# Substitutions in a nanobody against the polymeric immunoglobulin receptor

An arginine stood out at the target site, sharing a short loop with two acidic residues beside strands rich in hydrophobic side chains. It belonged to an Ig-like V-type domain of the rat polymeric immunoglobulin receptor.

Target sequence: NSRSVVKGVTGGSVAIVCPYNPKESSSLKYWCHWEADENGRCPVLVGTQALVQEGYEGRLALFDQPGSGAYTVILNQLTTQDSGFYWCLTDGDSRWRTTIELQVA

Starting nanobody (VHH): EVQLVESGGGLVQPGGSLRLSCAASGFTISRYWMSWVRQAPGKGLEWIGRILDLGLTSYNPSLQSLVTISRDNSKNTLYLQMNSLRAEDTATYYCARSVYGPDEFDYWGQGTTVTVSS

Predicted structure:
């Protein structure tokens, strides 16, 4: 498990690099918003093969180059309400995850 | 209170099909990652697959061609469709709810038993 802090500004964009084990190259990848108040629930916002969560269409995308060892999440049109904690997950190694703290000013 | 109740198990002949149900109460299943897990007599737990809060599914690769997970959100019910059943599929089948990640479960059902025998 690892943790990264990503900083953005209102109206701007961030690119979030989510490393994964190369053995998970063909696995589905997910990016979810961790909800501390909901017993650790993490609603999925975007994934490979997955739909983008309603309300994020047009500003959130996930790009995976199989075999690269990481996928990238692009979030545009930032607001301070995007600040929070997110998990980078893969389907095959769901106990191994990266925590992203997004700080939007 | 959170409850998960599996049903639909029974005796089935090799090559047959069976659909298991998991009725959930006390929470909305579409807000959680949900899994099916089985345990054959005298063996450990084997994860079958999961359905995410957005409805995407993923499966144990060794079982992927034999099973399909679905849900009916209006009935708050999770399903496991099993096809081409073999004697080795004899097991107790459980549904489970995830809380901290896809493999971390806080509630399990009582299980429903499937016996595959001629």
């Amino acid at each position: 498990n690892s943790r990264s802090v990503v900083k953005g500004v209102t109206g701007g964009s961030v690119a979030i690099v989510c490393p994964y084990n190369p053995k998970e190259s063909s696995s589905l990848k997910y990016w979810c918003h961790w909800e501390a108040d909901e017993n650790g629930r993490c609603p999925v916002l975007v994934g490979t093969q997955a739909l983008v969560q309603e309300g994020y269409e047009g500003r959130l995308a996930l790009f995976d180059q199989p075999g690269s060892g990481a996928y990238t999440v692009i979030l545009n049109q930032l607001t301070t309400q995007d600040s929070g904690f997110y998990w980078c997950l893969t389907d095959g190694d769901s106990r191994w995850r990266t925590t992203i703290e997004l700080q939007v000013a | 209170e959170v409850q998960l109740v599996e049903s639909g198990g029974g005796l089935v002949q090799p090559g047959g099909s069976l659909r298991l149900s998991c009725a959930a109460s006390g929470f909305t299943i579409s807000r959680y990652w949900m899994s099916w897990v089985r345990q054959a007599p005298g063996k450990g737990l084997e994860w079958i697959g999961r359905i995410l809060d957005l409805g995407l599914t993923s499966y144990n690769p060794s079982l992927q061609s034999l099973v399909t997970i679905s849900r009916d959100n209006s009935k708050n019910t999770l399903y496991l469709q099993m096809n081409s059943l073999r004697a080795e599929d004899t097991a107790t089948y459980y549904c489970a709810r995830s809380v901290y990640g896809p493999d971390e479960f806080d509630y399990w059902g009582q299980g429903t038993t499937v016996t595959v025998s001629s």

All structures and binding outcomes were computational estimates, and none was measured. Numbering ran sequentially along each chain, without an antibody scheme. Each variant was built on and compared with the current lead, initially the starting nanobody.

## L54P/E104G

Binder L54 in CDR2 rested against target V44 and Q53, while E104 in CDR3 formed a salt bridge with target R97. L54P/E104G was expected to weaken the complex greatly. No reliable pose emerged. Proline may have distorted CDR2, or glycine may have cost a useful charge pair.

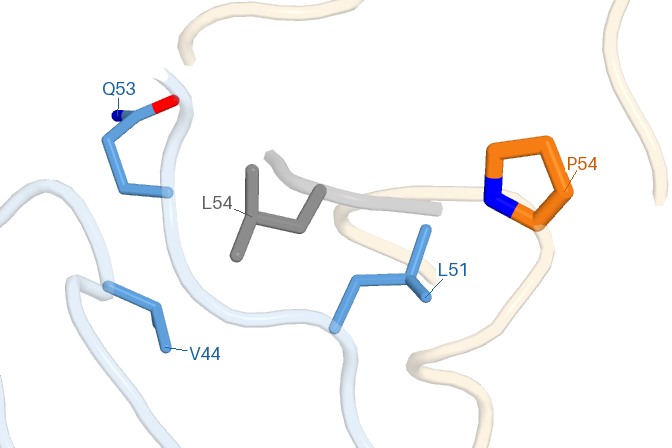
L54P laid onto the earlier pose, with the old side chain gray, the new one orange and target V44, L51 and Q53 blue. In every panel, a dashed line is a polar contact in that particular model; the description keeps to bonds found in a majority of the models.

## D53Y/G101Y

Binder D53 in CDR2 touched target P43 and V44, hydrogen-bonding to the latter's backbone. G101 in CDR3 grazed target W87 and R97. Once D53Y/G101Y was introduced, the modelled interaction weakened. The binder's placement was uncertain, but either ring may have been too bulky.

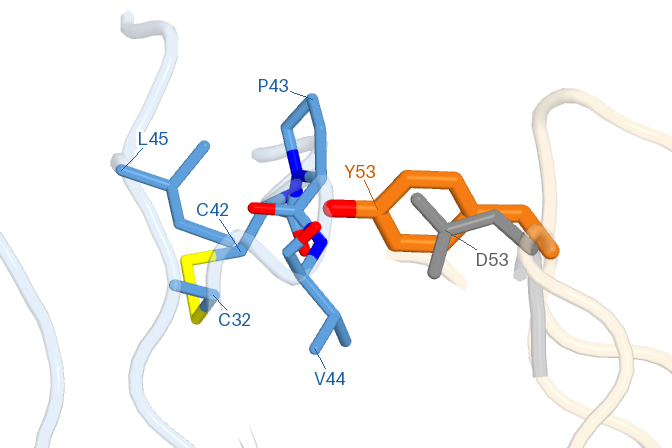
D53Y laid onto the earlier pose near target P43 and V44.

## Y100W

Binder Y100 in CDR3 lay against target G40. On this prediction, Y100W would make binding weaker. Without a dependable pose, contacts could not explain why the larger ring fared worse in this background.

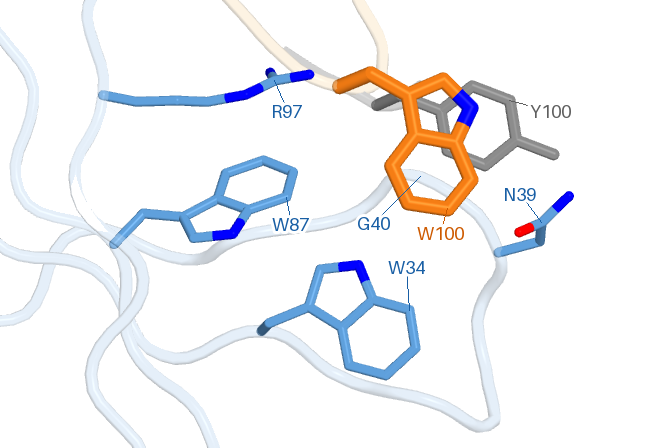
Y100W near target W34, G40 and W87.

## Y32W/D53W

Binder Y32 in CDR1 leaned on target R41, and binder D53 bonded to the target's V44 backbone. Predicted binding with Y32W/D53W worsened sharply. The geometry was unresolved, although crowding or loss of aspartate's hydrogen bond was plausible.

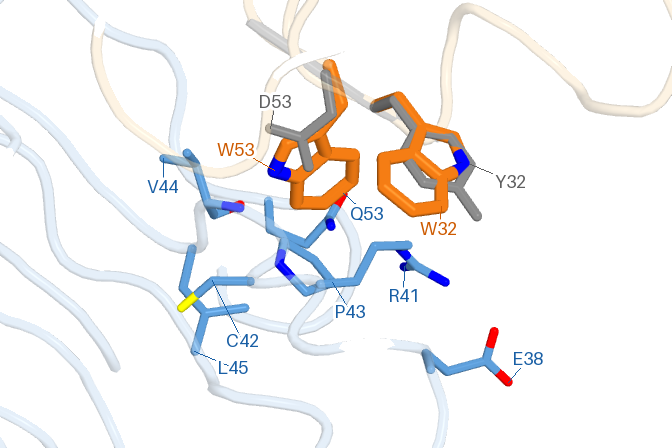
Y32W/D53W laid onto the earlier pose near target R41, P43 and V44.

## Y32T/R50P

Binder Y32 contacted target R41, while R50 in CDR2 held target D91 through a salt bridge and a bond to its backbone. Relative to the current lead, Y32T/R50P was predicted to be highly detrimental to binding. No convincing pose was found. Threonine offered less packing surface and proline no charge, so either could have contributed.

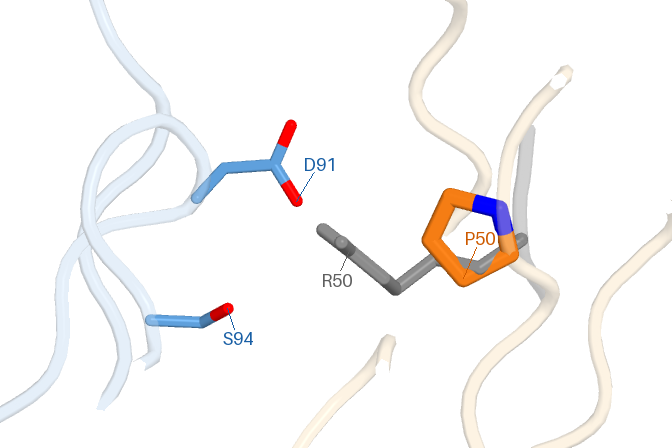
R50P laid onto the earlier pose near target D91 and S94.

## R50L/G101K

Binder R50 paired with target D91, and binder G101 skimmed target W87 and R97. Predicted affinity for the R50L/G101K variant went down, and its placement was unreliable. Leucine could not keep the salt bridge, and lysine may have been crowded or repelled by target R97.

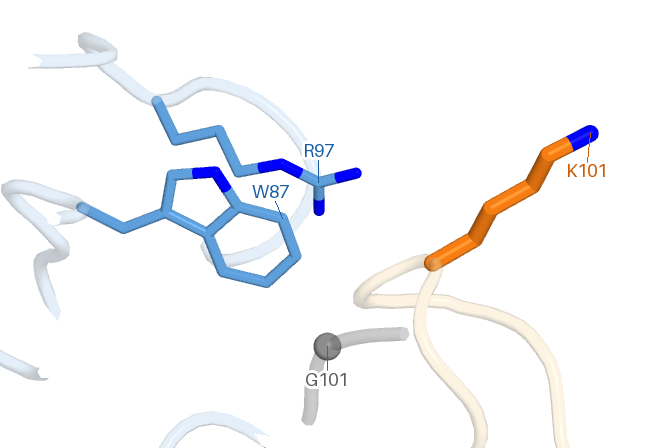
G101K laid onto the earlier pose near target W87 and R97.

## V99W

Binder V99 in CDR3 only brushed target N39 and G40. V99W was expected to weaken the complex, so the starting nanobody remained the current lead. No trustworthy pose emerged, and perhaps the indole had too little room.

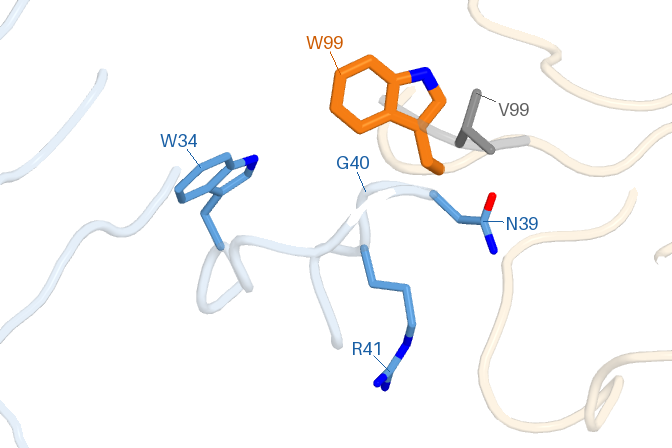
V99W near target N39, G40 and R41.

## L56Y

Binder L56 in CDR2 made glancing contact with target Y30 and Q49. Once L56Y was introduced, the modelled interaction strengthened, and this variant became the current lead.

The tyrosine settled against target L28, G47, Q49 and L51 and hydrogen-bonded to the L51 backbone. Binder L54 also gained contact with target V52. Tyrosine probably suited this patch because its ring covered nonpolar surface while its hydroxyl could reach exposed backbone.

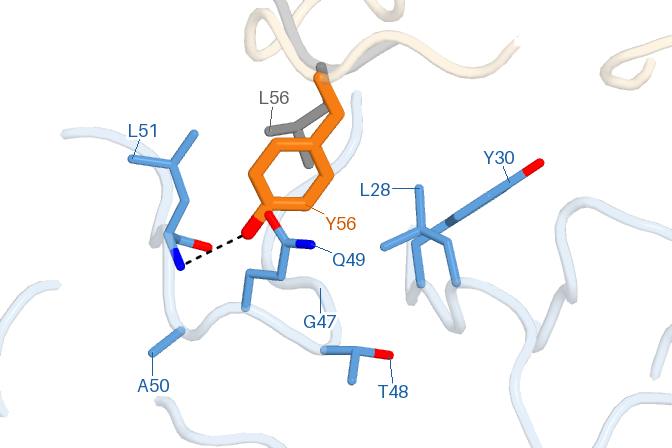
L56Y near target L28, G47, Q49 and L51.

## R31Y/Y100H

Binder R31 in CDR1 formed a salt bridge with target E38 and met the like-charged target R41 through packing and a backbone hydrogen bond. Binder Y100 touched target G40 and made a backbone bond to target R97. On this prediction, R31Y/Y100H would make binding weaker.

Y31 kept only the packing against R41. H100 retained tyrosine's contacts and added target W87, while binder L54 lost target V52. The losses may have outweighed that gain.

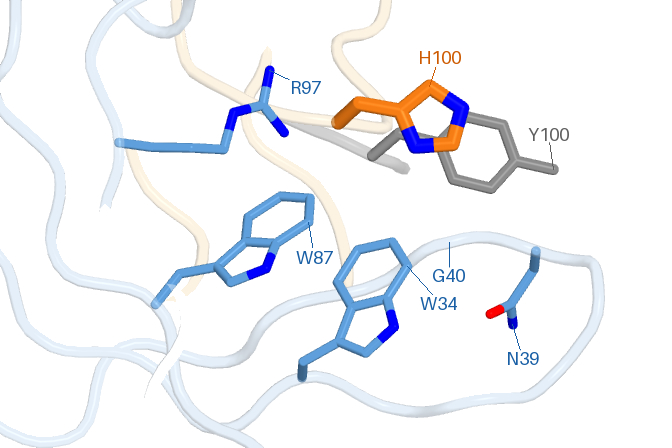
Y100H near target G40, W87 and R97.

## R31D/T57I

Binder R31 still paired with target E38 close to R41, whereas T57 in CDR2 had no consistent contact. Predicted binding with R31D/T57I improved, and both substitutions were carried forward.

D31 only grazed target R41. I57 made a backbone hydrogen bond to target Q49, and binder Y56 gained a bond to that residue's backbone, although the salt bridges to target E38 and R97 disappeared. Relief of repulsion near R41 or better seating of CDR2 could have helped, but neither substitution was tested alone.

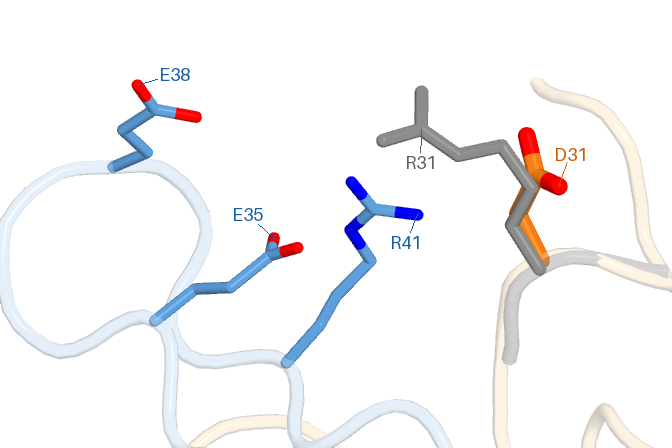
R31D near target E35, E38 and R41.

## L54Y/I57Y

Binder L54 now nestled among target V44, L51, V52 and Q53, and the binder's I57 backbone bonded to target Q49. Relative to the current lead, L54Y/I57Y was predicted to be very detrimental to binding. The pose was uncertain, possibly because a rigid ring could not fit where leucine had.

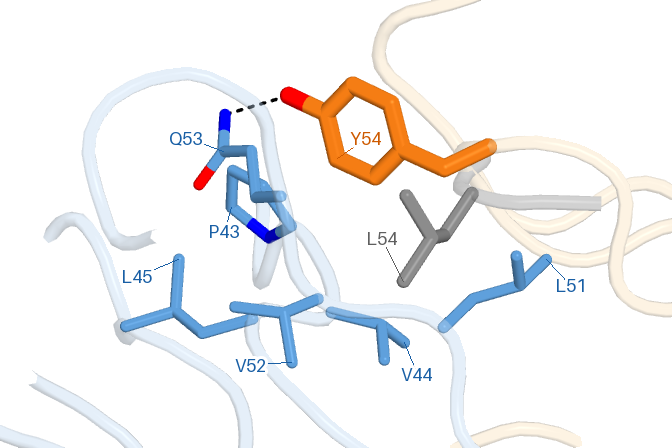
L54Y near target V44, L51, V52 and Q53.

## L52I/L54W

In CDR2, binder L52 touched target Y30 and V44, while L54 covered target V44 and L51 through Q53. Predicted affinity for the L52I/L54W variant went down steeply, with no credible pose. Tryptophan's bulk or isoleucine's branching near the backbone may have disrupted packing.

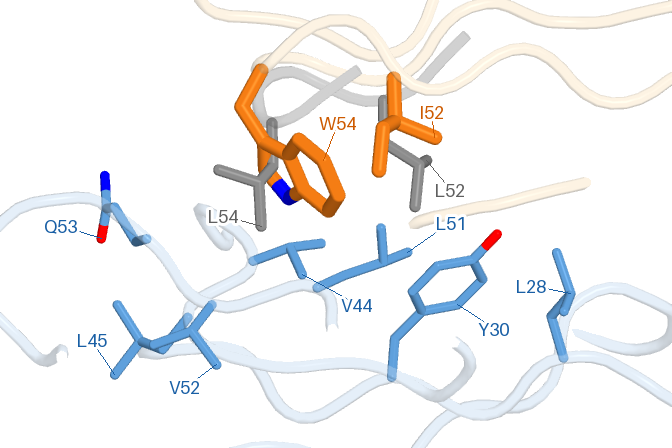
L52I/L54W near target Y30, V44 and L51.

## Y32D/L54F

Binder Y32 lay along target R41, and binder L54 occupied the patch beside target V44. Y32D/L54F was expected to weaken the complex severely. Its contacts could not be assigned. Every aromatic tried at position 54 had fared badly, suggesting limited room, but always alongside another substitution.

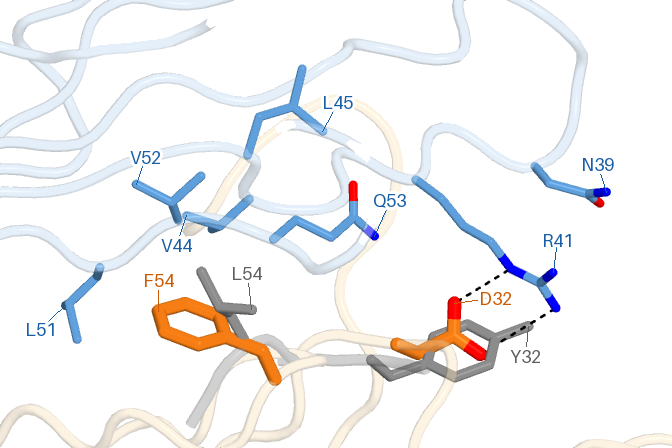
Y32D/L54F near target R41, V44 and L51.

## Y56K

Binder Y56 contacted target L28, V46, G47, Q49 and L51, bonding to the backbones of the last three. Once Y56K was introduced, the computed interaction weakened greatly. No reliable pose remained, and flexible lysine probably could not replace the ring and its hydroxyl.

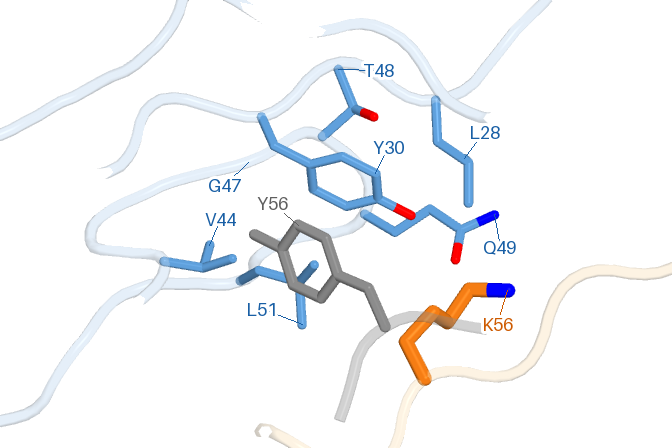
Y56K near target L28, G47, Q49 and L51.

## Y32I

Binder Y32 rested on target R41. On this prediction, Y32I would make binding much weaker. Although the pose was uncertain, this single substitution suggested that tyrosine's flat face suited the arginine in a way that hydrophobicity alone could not match.

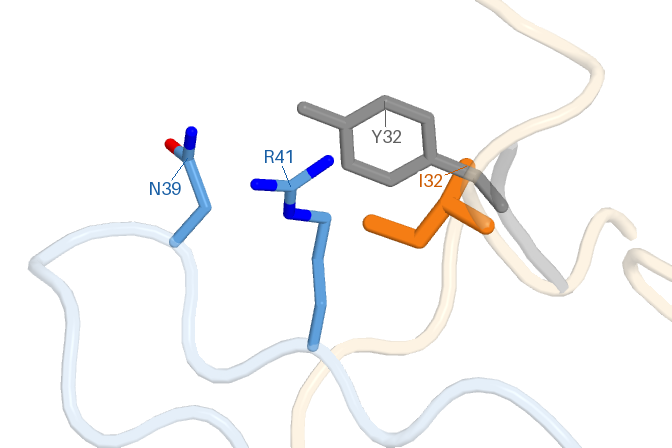
Y32I near target N39 and R41.

## W33F/Y56F

Binder W33 in CDR1 covered target Y30, C32, C42, V44 and L89, while binder Y56 bonded to the target backbone at G47, Q49 and L51. Predicted binding with W33F/Y56F worsened sharply, leaving no dependable pose. The smaller ring at 33, the missing hydroxyl at 56 or both could have been responsible.

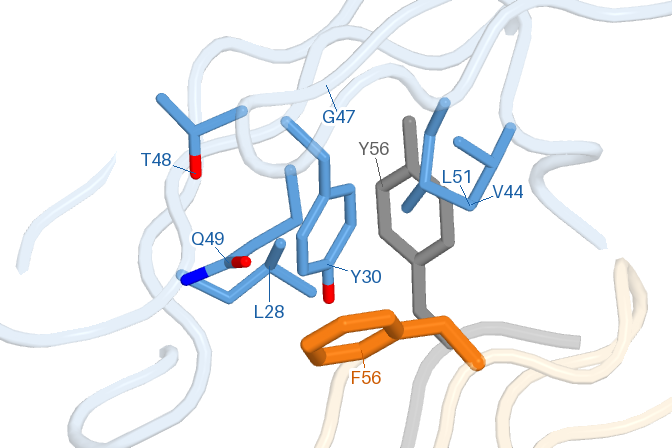
Y56F near target G47, Q49 and L51.

## Y100W/F105Y

Binder Y100 met target G40 through packing and a backbone-to-backbone hydrogen bond. F105, also in CDR3, had no lasting target contact. Relative to the current lead, Y100W/F105Y was predicted to be highly beneficial for binding, and both substitutions were kept.

W100 preserved the G40 contacts, spread across target W34, E38, N39 and W87, and made a backbone bond to target R97. Y105 formed no lasting contact either, and binder D103 stopped packing against target S94. The broader indole plausibly helped, yet Y100W alone had hurt the starting nanobody. The difference could have come from F105Y, the substitutions retained earlier or both.

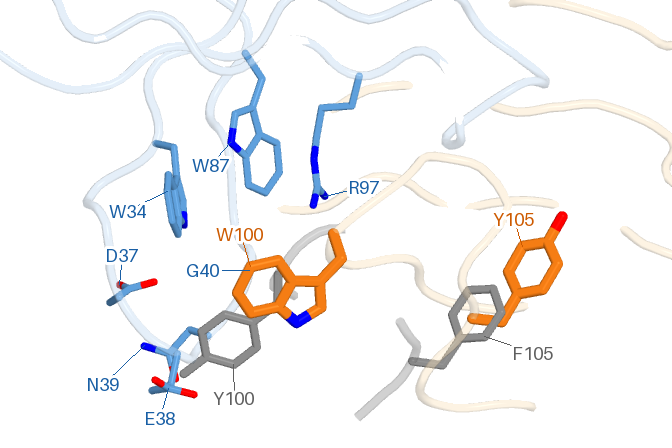
Y100W/F105Y with target W34, G40, W87 and R97.

## Y56W

Binder Y56 still combined packing with bonds to the target backbone at G47, Q49 and L51. Predicted affinity for the Y56W variant went down greatly.

W56 touched target L28, Q49 and L51 but made none of those bonds. Binder L52 lost target V44, L54 lost target V52, and I57 lost its bond to target Q49. The larger ring apparently unseated its CDR2 neighbors.

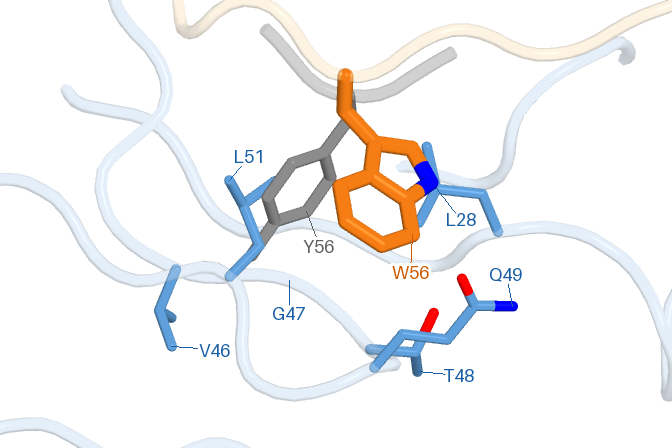
Y56W near target L28, Q49 and L51.

## The final design

The best design carried R31D/L56Y/T57I/Y100W/F105Y. It was predicted to bind far better than the starting nanobody, with a confidently modelled interface.

Final sequence: EVQLVESGGGLVQPGGSLRLSCAASGFTISDYWMSWVRQAPGKGLEWIGRILDLGYISYNPSLQSLVTISRDNSKNTLYLQMNSLRAEDTATYYCARSVWGPDEYDYWGQGTTVTVSS

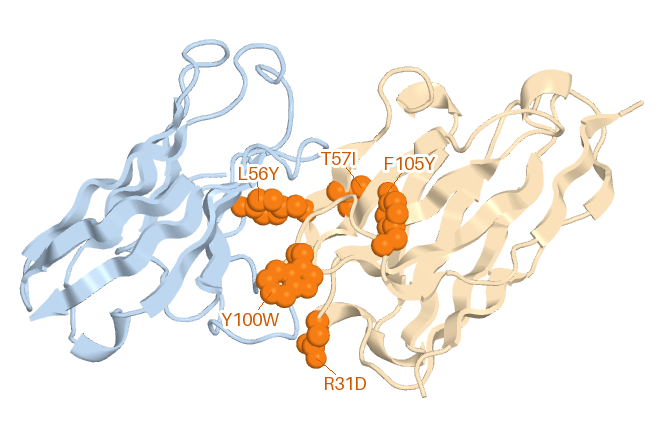
The final complex, with the target pale blue, the binder pale orange and the substituted side chains as orange spheres.

## What the target favored

The predictions favored tyrosine at binder position 56, where it combined packing with hydrogen bonds to the target backbone, and at 32, against target R41. Single substitutions supported both choices.

Around target V44, the favored design kept W33 for broad hydrophobic coverage, leucines at 52 and 54 for packing, and D53 for a hydrogen bond. Binder R50 supplied a positive charge and S58 a hydroxyl for target D91. These roles were less certain, since S58 was never varied and the others changed only in pairs. D31 with I57 was favored, as was the broad ring of W100 when accompanied by Y105 and the earlier substitutions.

The predictions argued against replacing Y32 or Y56 and against tryptophan at 99. With less certainty, they also disfavored aromatics at 53 or 54, large residues at 101, a smaller ring at 33, proline in CDR2 and loss of the charge at 50.